Designing a minibinder against a bacterial transferase hexapeptide protein

The target is a bacterial transferase hexapeptide protein.

Target sequence: MQSIVIFIFNLLFRPNVFSSNIAIKTKVGKSSKIDSYTFIDKYTIIGDYTFIGKSTLITKSKIGNYCSIAPDVKIGLGEHDYTRISTSVRFIDHIYEDLTKNDCNIGNDVWIGAGAVILRGVTIGDGAIVGANAVVTKNIPPFSIAVGVPAKIIKYRFPESKIIRIQESNWWNYPPHIAKEIFNEIENEE

Starting binder sequence: MSDLDDKDKQKIATFLIEILAHMIESGGASKEEIIDAIAVLLIIQGKKSFDDFFKSDEDDITSLLQILKENADPKNKAKINSIKKQLKS

Structure prediction before any mutation:
Amino acid sequence: MQSIVIFIFNLLFRPNVFSSNIAIKTKVGKSSKIDSYTFIDKYTIIGDYTFIGKSTLITKSKIGNYCSIAPDVKIGLGEHDYTRISTSVRFIDHIYEDLTKNDCNIGNDVWIGAGAVILRGVTIGDGAIVGANAVVTKNIPPFSIAVGVPAKIIKYRFPESKIIRIQESNWWNYPPHIAKEIFNEIENEE
Amino acid sequence: MSDLDDKDKQKIATFLIEILAHMIESGGASKEEIIDAIAVLLIIQGKKSFDDFFKSDEDDITSLLQILKENADPKNKAKINSIKKQLKS
Repeated sequence: MQSIVIFIFNLLFRPNVFSSNIAIKTKVGKSSKIDSYTFIDKYTIIGDYTFIGKSTLITKSKIGNYCSIAPDVKIGLGEHDYTRISTSVRFIDHIYEDLTKNDCNIGNDVWIGAGAVILRGVTIGDGAIVGANAVVTKNIPPFSIAVGVPAKIIKYRFPESKIIRIQESNWWNYPPHIAKEIFNEIENEE
Repeated sequence: MSDLDDKDKQKIATFLIEILAHMIESGGASKEEIIDAIAVLLIIQGKKSFDDFFKSDEDDITSLLQILKENADPKNKAKINSIKKQLKS
């Protein structure tokens, strides 16, 4: 029954949200698209112009603008405290709060490949790329490319001077037509 | 939303009130789910804004149902009265 309420809400107020598993209170930014079968809880914030592929699971996370999140990605799923005698939820009084106490933050213009897993306590920097099926256990710097299990940084997208110029432009805070003008300005200076 | 005429909004509201009745009758819906369904109805009827919904932690189902009832047509008023009686029993 709740999925019917969400479906109607999406038809009327969130036409780019194609999943009935997105909480009604989830803040979804301007022109963002969320594809079928994806689950997003009410605590998650999705920025502007972000695409989230099919069958992705996101809990209590912040996701920036212009992200491209592929299908079958898991972001910020609940994590048990392995230092306790038991990891069973049977012995946890406030399951949701305890399992999601660490932050999970995805920057702007992040590309996450299909099947990747992003653990809690991780920040993925602006412009970073996460390879398909990677398991991200540690912070990923801006504009880096990380692959594997556990994910390792294999390169940066640009020389440091260009990364600084892109970051200083804050282009992801603008609508697409202004962002394109900024891209042209940056490219013409090289 | 601005593309829907009042007749279509009325049909959607009538359908959602039936869904709300079932959610309450079945006993399987959480308090939050019931409040969210009523809030969606109030937004459709122009009685609640998105900003109010996202800021609200209102948890009085009876008060929300009264607001919904006061501006509903006679058919929907009767259904809302039936829902209120179910909540009291």

Every structure and binding effect described here is a computational prediction, not a measurement.

1. We begin with I to Y at position 19, in binder helix 1, where isoleucine rests against target M1 and I4. If we introduce this replacement, what we see is looser predicted binding. The variant cannot be placed reliably on the target, so its contacts are unknown; the ring may be too bulky here. The starting design remains the running best.

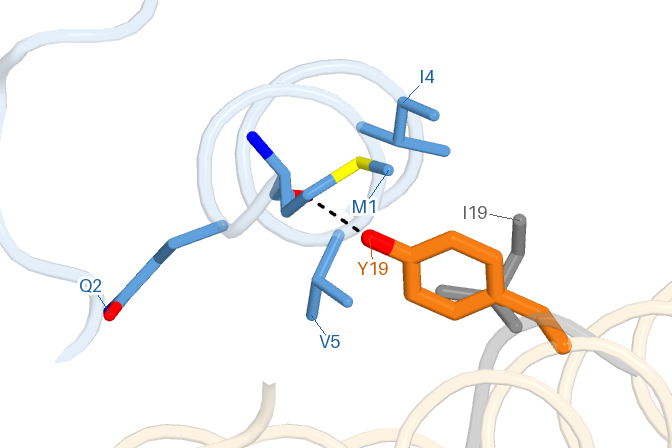
I to Y at position 19, with the old side chain in gray, the new one in orange, and target M1, Q2, I4 and V5 in blue. Only one of the repeated predictions is pictured each time, with dashes for its possible hydrogen bonds; the text goes by what most predictions agree on, which may be fewer bonds.

2. Next come D to I at position 36, in helix 2, and S to D at position 56, in a loop. Binder D36 grazes target Q2, I24 and K25, and binder S56 grazes that same lysine. For this variant, the predicted strength of binding shrinks sharply. No dependable binding arrangement emerges, and we cannot separate the two effects. Neither replacement is kept.

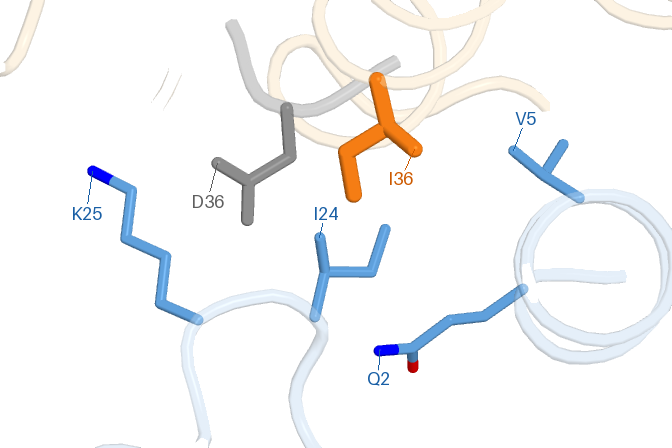
D to I at position 36, with target Q2, V5, I24 and K25.

3. Consider V to F at position 40, where the helix 2 valine touches target V5 and F9. Carrying this replacement, the modelled complex appears less stable than the running best. The ring also reaches target I8, L12 and F13, and binder D36 gains a salt bridge to target K25. However, binder A37 loses target V5, and binder I44 loses target F13. The ring may wedge its neighbours away, so added contacts need not mean a better fit. Valine stays.

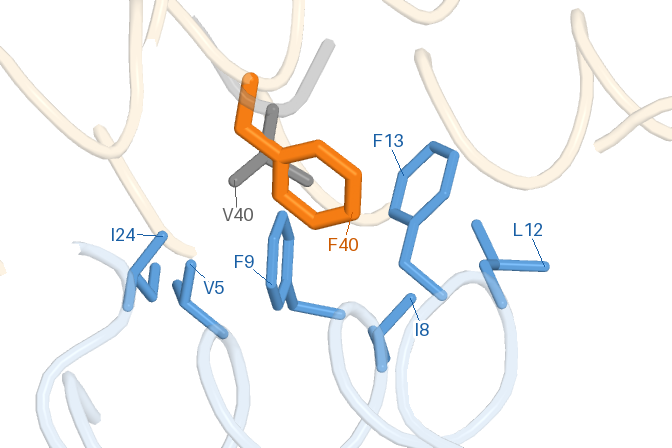
V to F at position 40, with target V5, I8, F9, L12 and F13.

4. This variant pairs A to S at position 39, in helix 2, with F to M at position 50, in helix 3. The alanine has no lasting target contact, while the phenylalanine lies against target F9 and F13. The pair is likely an improvement. Binder S39 stays off the interface, and binder M50 settles mainly on target F9. Flexible methionine may fit this aromatic surface more easily than a rigid ring, though neither replacement is tested alone. Both enter the running best.

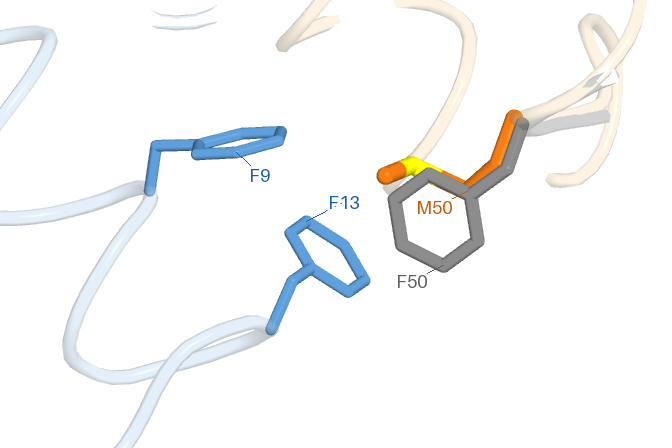
F to M at position 50, with target F9 and F13.

5. Now take S to L at position 2, a loop site with no consistent target contact. Summary for this replacement: a predicted neutral change. Leucine only brushes target L11 and L12, probably burying too little surface to matter. Serine stays.

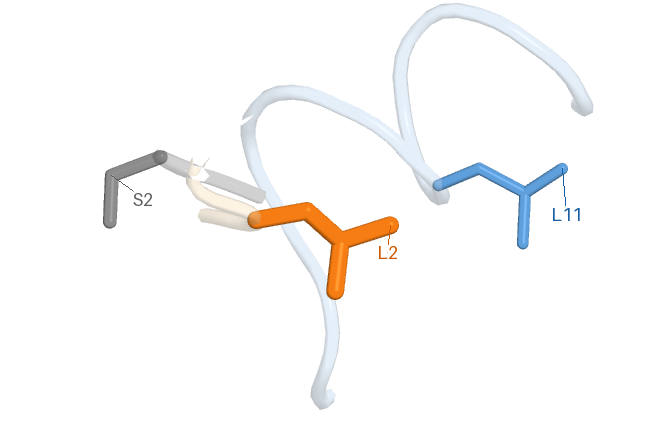
S to L at position 2, with target L11.

6. In helix 3 we try F to L at position 53, where the ring contacts target loop residues I24 and K25. If we introduce leucine, we see tighter predicted binding. It keeps both partners and adds target F9. Binder D36, V40 and F54 gain contacts with target I24, V5 and K27 respectively, while binder S56 loses a backbone hydrogen bond to target K25. The smaller side chain plausibly lets the binder nestle between the target's helix and loop. We carry it forward.

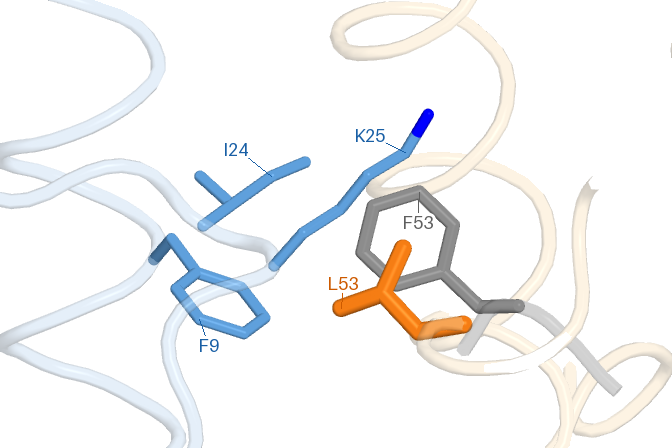
F to L at position 53, with target F9, I24 and K25.

7. Here F to M at position 15, in helix 1, accompanies I to M at position 44, in helix 2. The phenylalanine covers target I4 and I8, and the isoleucine covers target L12 and F13. For this variant, the predicted strength of binding persists. Binder M15 retains only target I8, binder M44 retains both partners, and binder V40 loses target V5. Methionine seems an adequate hydrophobic substitute, but the running best is unchanged.

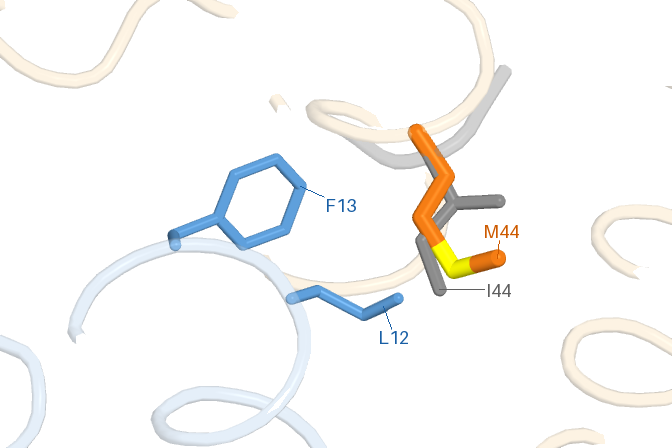
I to M at position 44, with target L12 and F13.

8. We combine D to L at position 36 with F to T at position 54, in helix 3. The aspartate hydrogen bonds to target Q2 and touches target I24; the phenylalanine lies along target K25 and K27. Carrying both replacements, the modelled complex appears far less stable than the running best. There is no trustworthy structure to inspect. Leucine's side chain cannot hydrogen bond and threonine offers much less packing surface than a ring, so either could contribute. Both are dropped.

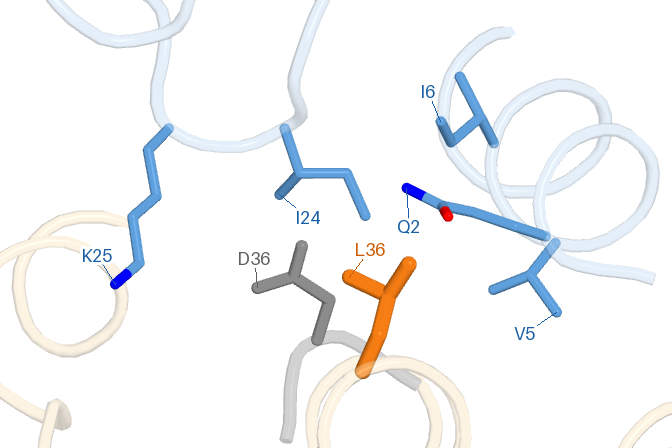
D to L at position 36, with target Q2, V5, I6, I24 and K25.

9. Within helix 1, we make L to A at position 16 and I to V at position 19. The leucine meets target V5 and I8, and the isoleucine meets target M1 and I4. The pair is likely a large setback. Binder V19 keeps both partners, but binder A16 only skims target I8. Shortening neighbouring side chains probably leaves the target helix poorly covered. We keep neither.

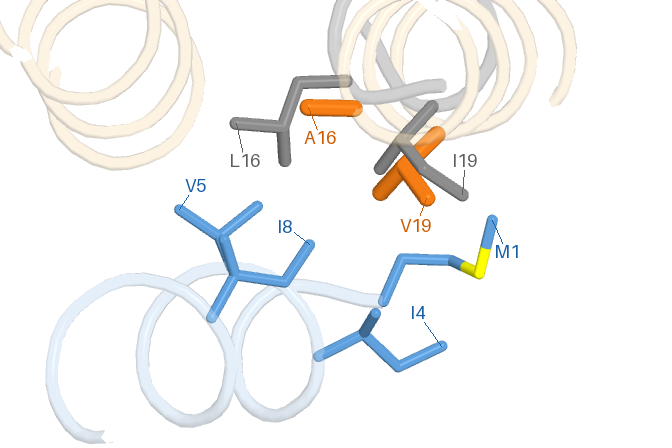
I to V at position 19 and L to A at position 16, with target M1, I4, V5 and I8.

10. Next are I to M at position 43, in helix 2, and F to Y at position 54. The isoleucine touches target F13, and the phenylalanine touches target K25 and K27. Summary for the pair: a predicted improvement. Binder M43 spans target F9 and F13, and binder Y54 keeps both lysines, although binder V40 loses target V5 and binder M50 loses its remaining contact with target F13. Methionine's reach may help, as may tyrosine's polar tip near the lysines; we cannot divide the credit. Both join the running best.

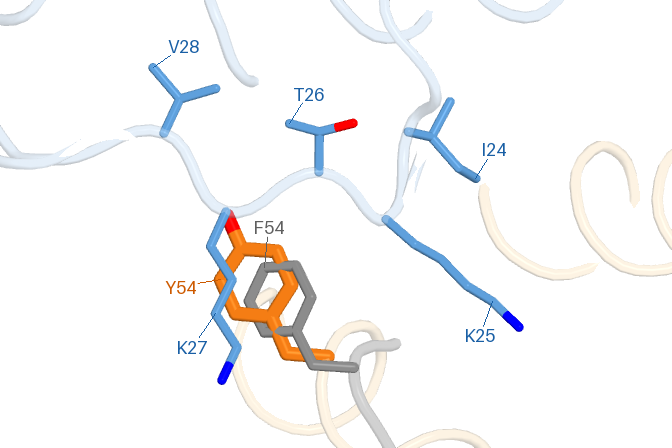
F to Y at position 54, with target I24, K25, T26, K27 and V28.

11. This variant has F to L at position 15 and V to A at position 40. The phenylalanine contacts target I4 and I8, and the valine contacts target F9. If we introduce both, we see looser predicted binding. Binder L15 keeps only target I8, and binder A40 hardly reaches target F9 and F13. Since variant 7 tolerates losing target I4, thinner packing at position 40 is the likelier cause, though it is not isolated. Neither is kept.

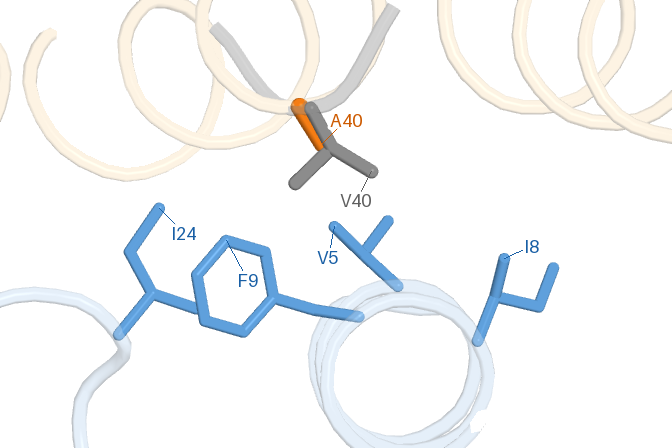
V to A at position 40, with target V5, I8, F9 and I24.

12. Now V to T at position 40 comes with D to N at position 73. The valine sits on target F9, while the loop aspartate has no regular target partner. For this variant, the computed strength of binding persists. Threonine keeps target F9, and asparagine stays off the interface. Threonine resembles valine in shape, which suggests that size matters more here than strict hydrophobicity. The running best stands.

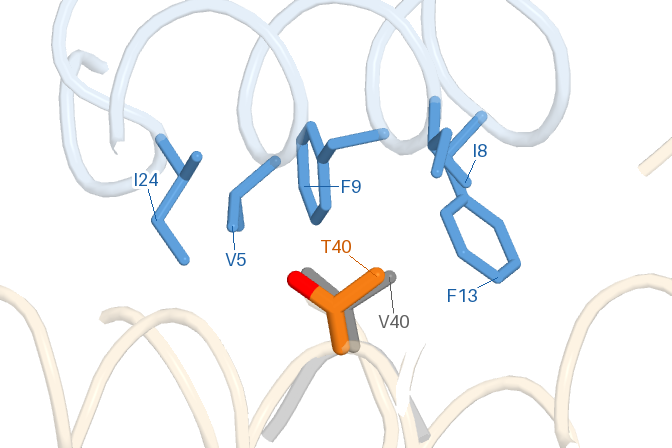
V to T at position 40, with target V5, I8, F9, F13 and I24.

13. We pair L to A at position 16 with I to M at position 44. The leucine touches target V5 and I8, and the isoleucine touches target L12 and F13. Carrying these replacements, the modelled complex appears less stable than the running best. Methionine preserves both contacts, whereas alanine just grazes target I8. Read alongside variants 7 and 9, this points to lost packing at position 16. Both are dropped.

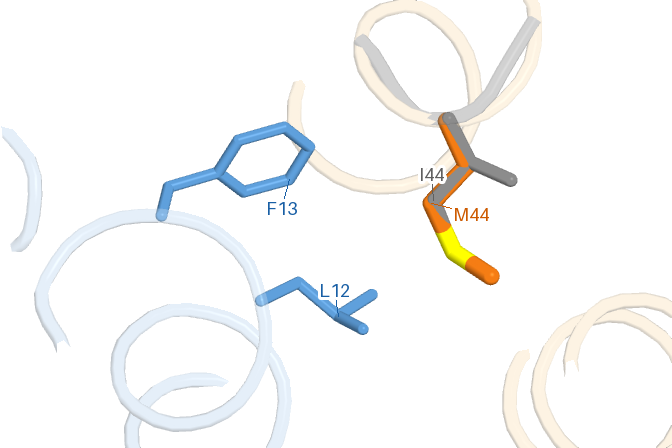
I to M at position 44, with target L12 and F13.

14. Consider D to N at position 57, where a loop aspartate lightly touches target K25. This replacement is likely a wash. Asparagine makes no persistent target contact, suggesting that the charge and its glancing contact contribute little. Aspartate stays.

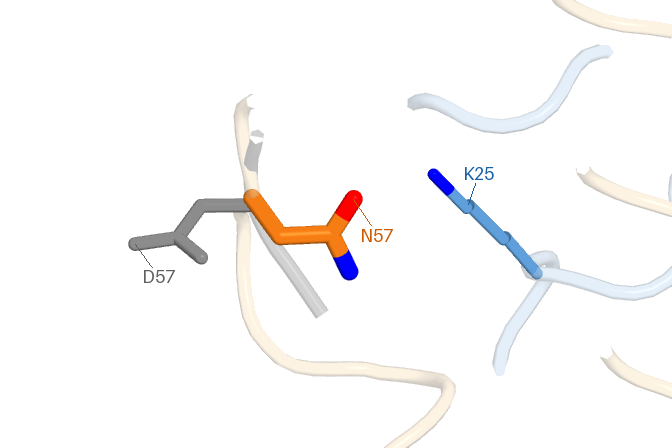
D to N at position 57, with target K25.

15. Here we make L to V at position 4, in a loop, and A to T at position 37, in helix 2. The leucine brushes target L12, and the alanine rests on target V5. Summary for the pair: a predicted neutral change. Valine sits more firmly on target L12, and threonine retains target V5. These sites seem to tolerate modest changes in size, and the running best is unchanged.

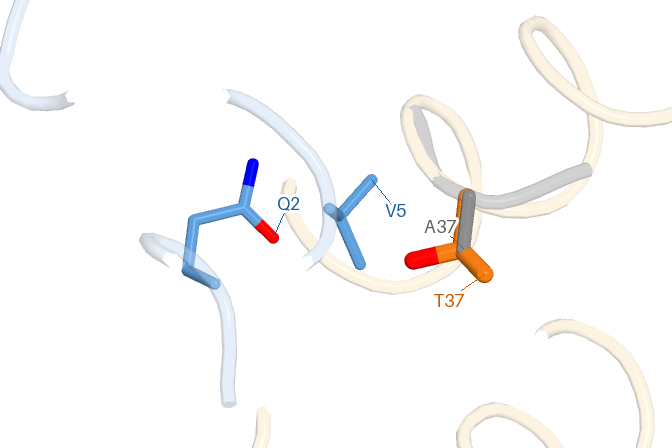
A to T at position 37, with target Q2 and V5.

16. In helix 1 we try F to V at position 15 and H to K at position 22. The phenylalanine meets target I4 and I8, and the histidine meets target M1. If we introduce both, we see steady predicted binding. Valine makes no sustained target contact, while lysine still lies against target M1. The ring at position 15 seems dispensable, unless the lysine compensates for its loss. Neither is carried forward.

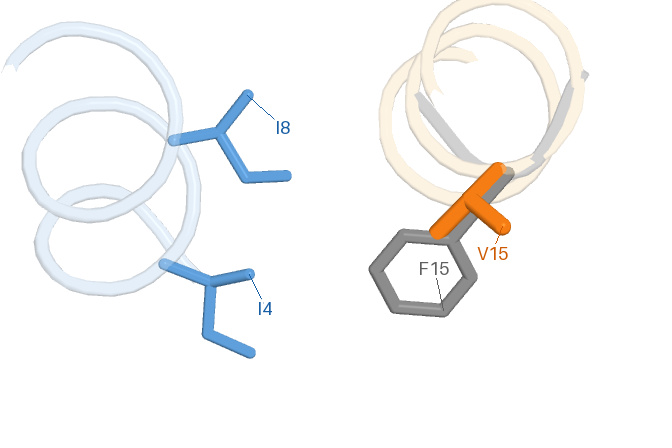
F to V at position 15, with target I4 and I8.

17. This variant combines L to K at position 16 with L to I at position 53. Binder L16 contacts target V5 and I8, and binder L53 contacts target F9, I24 and K25. For this variant, the predicted strength of binding shrinks greatly. Lysine loses target V5, isoleucine loses target F9, and binder I19 loses target I4. Binder V40 regains target V5 and binder S56 regains its backbone hydrogen bond, apparently without making up the difference. A charge against a hydrophobic helix is probably costly, though both replacements may contribute. We keep neither.

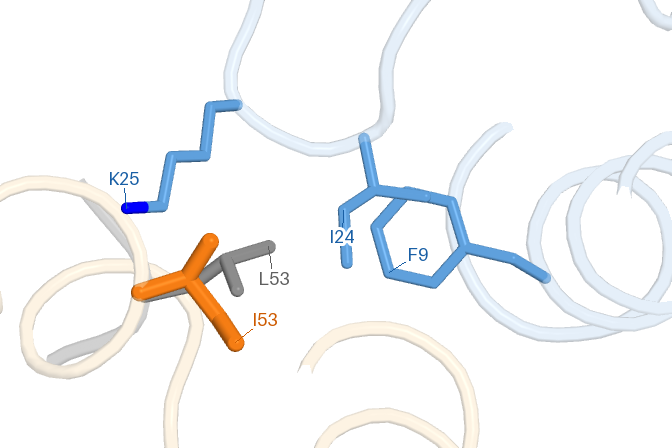
L to I at position 53, with target F9, I24 and K25.

18. Now E to R at position 33, in helix 2, accompanies L to I at position 53. The glutamate touches target Q2, and the leucine touches target F9, I24 and K25. Carrying this pair, the modelled complex appears less stable than the running best. Arginine keeps target Q2, but isoleucine again misses target F9. Branching closer to the backbone may spoil the fit, although the charge reversal could also matter. Both are dropped.

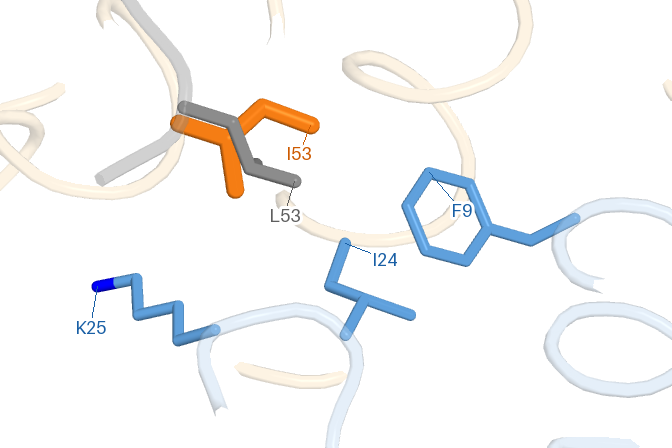
L to I at position 53, with target F9, I24 and K25.

The overall best is variant 10, which is predicted to bind far better than the start. It carries A to S at position 39, I to M at position 43, F to M at position 50, F to L at position 53 and F to Y at position 54.

Final binder sequence: MSDLDDKDKQKIATFLIEILAHMIESGGASKEEIIDAISVLLMIQGKKSMDDLYKSDEDDITSLLQILKENADPKNKAKINSIKKQLKS

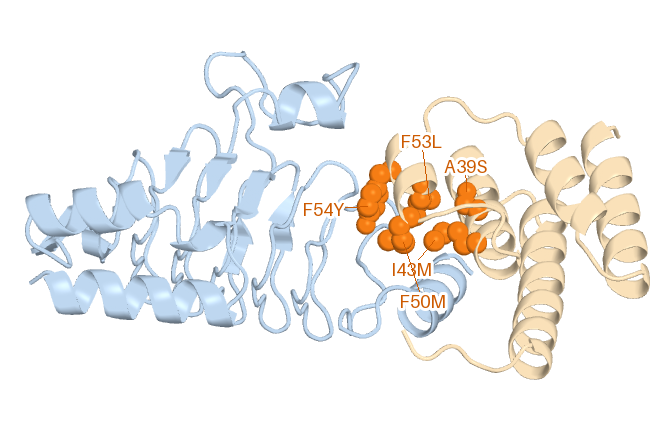
The whole final complex, with the target in pale blue, the binder in pale orange, and side chains that differ from the start as orange spheres.

The predictions favor a closely fitted hydrophobic surface along the target's N-terminal helix. Binder L16 and I19 supply sizeable aliphatic side chains for target M1, I4, V5 and I8, flanked by binder I12, F15, H22 and M23. Around target F9, L12 and F13, the favored combination is a valine-sized residue at binder position 40, methionines at 43 and 50, and isoleucine or methionine at 44.

Toward the target's loops, the clearest preference is leucine at binder position 53, bridging target F9, I24 and K25. The favored design also lays an aromatic ring at position 54 along target K25 and K27. It retains a hydrogen bond from binder D36 to target Q2, and a salt bridge from binder E32 to target K42 whose importance is untested.

The predictions argue against large rings at binder positions 19 and 40. With less certainty, because the replacements come in pairs, they also disfavor alanine or lysine at 16, isoleucine or leucine at 36, alanine at 40, isoleucine at 53 and threonine at 54. Overall, they favor matching each side chain's size and shape to its site over simply adding hydrophobic bulk.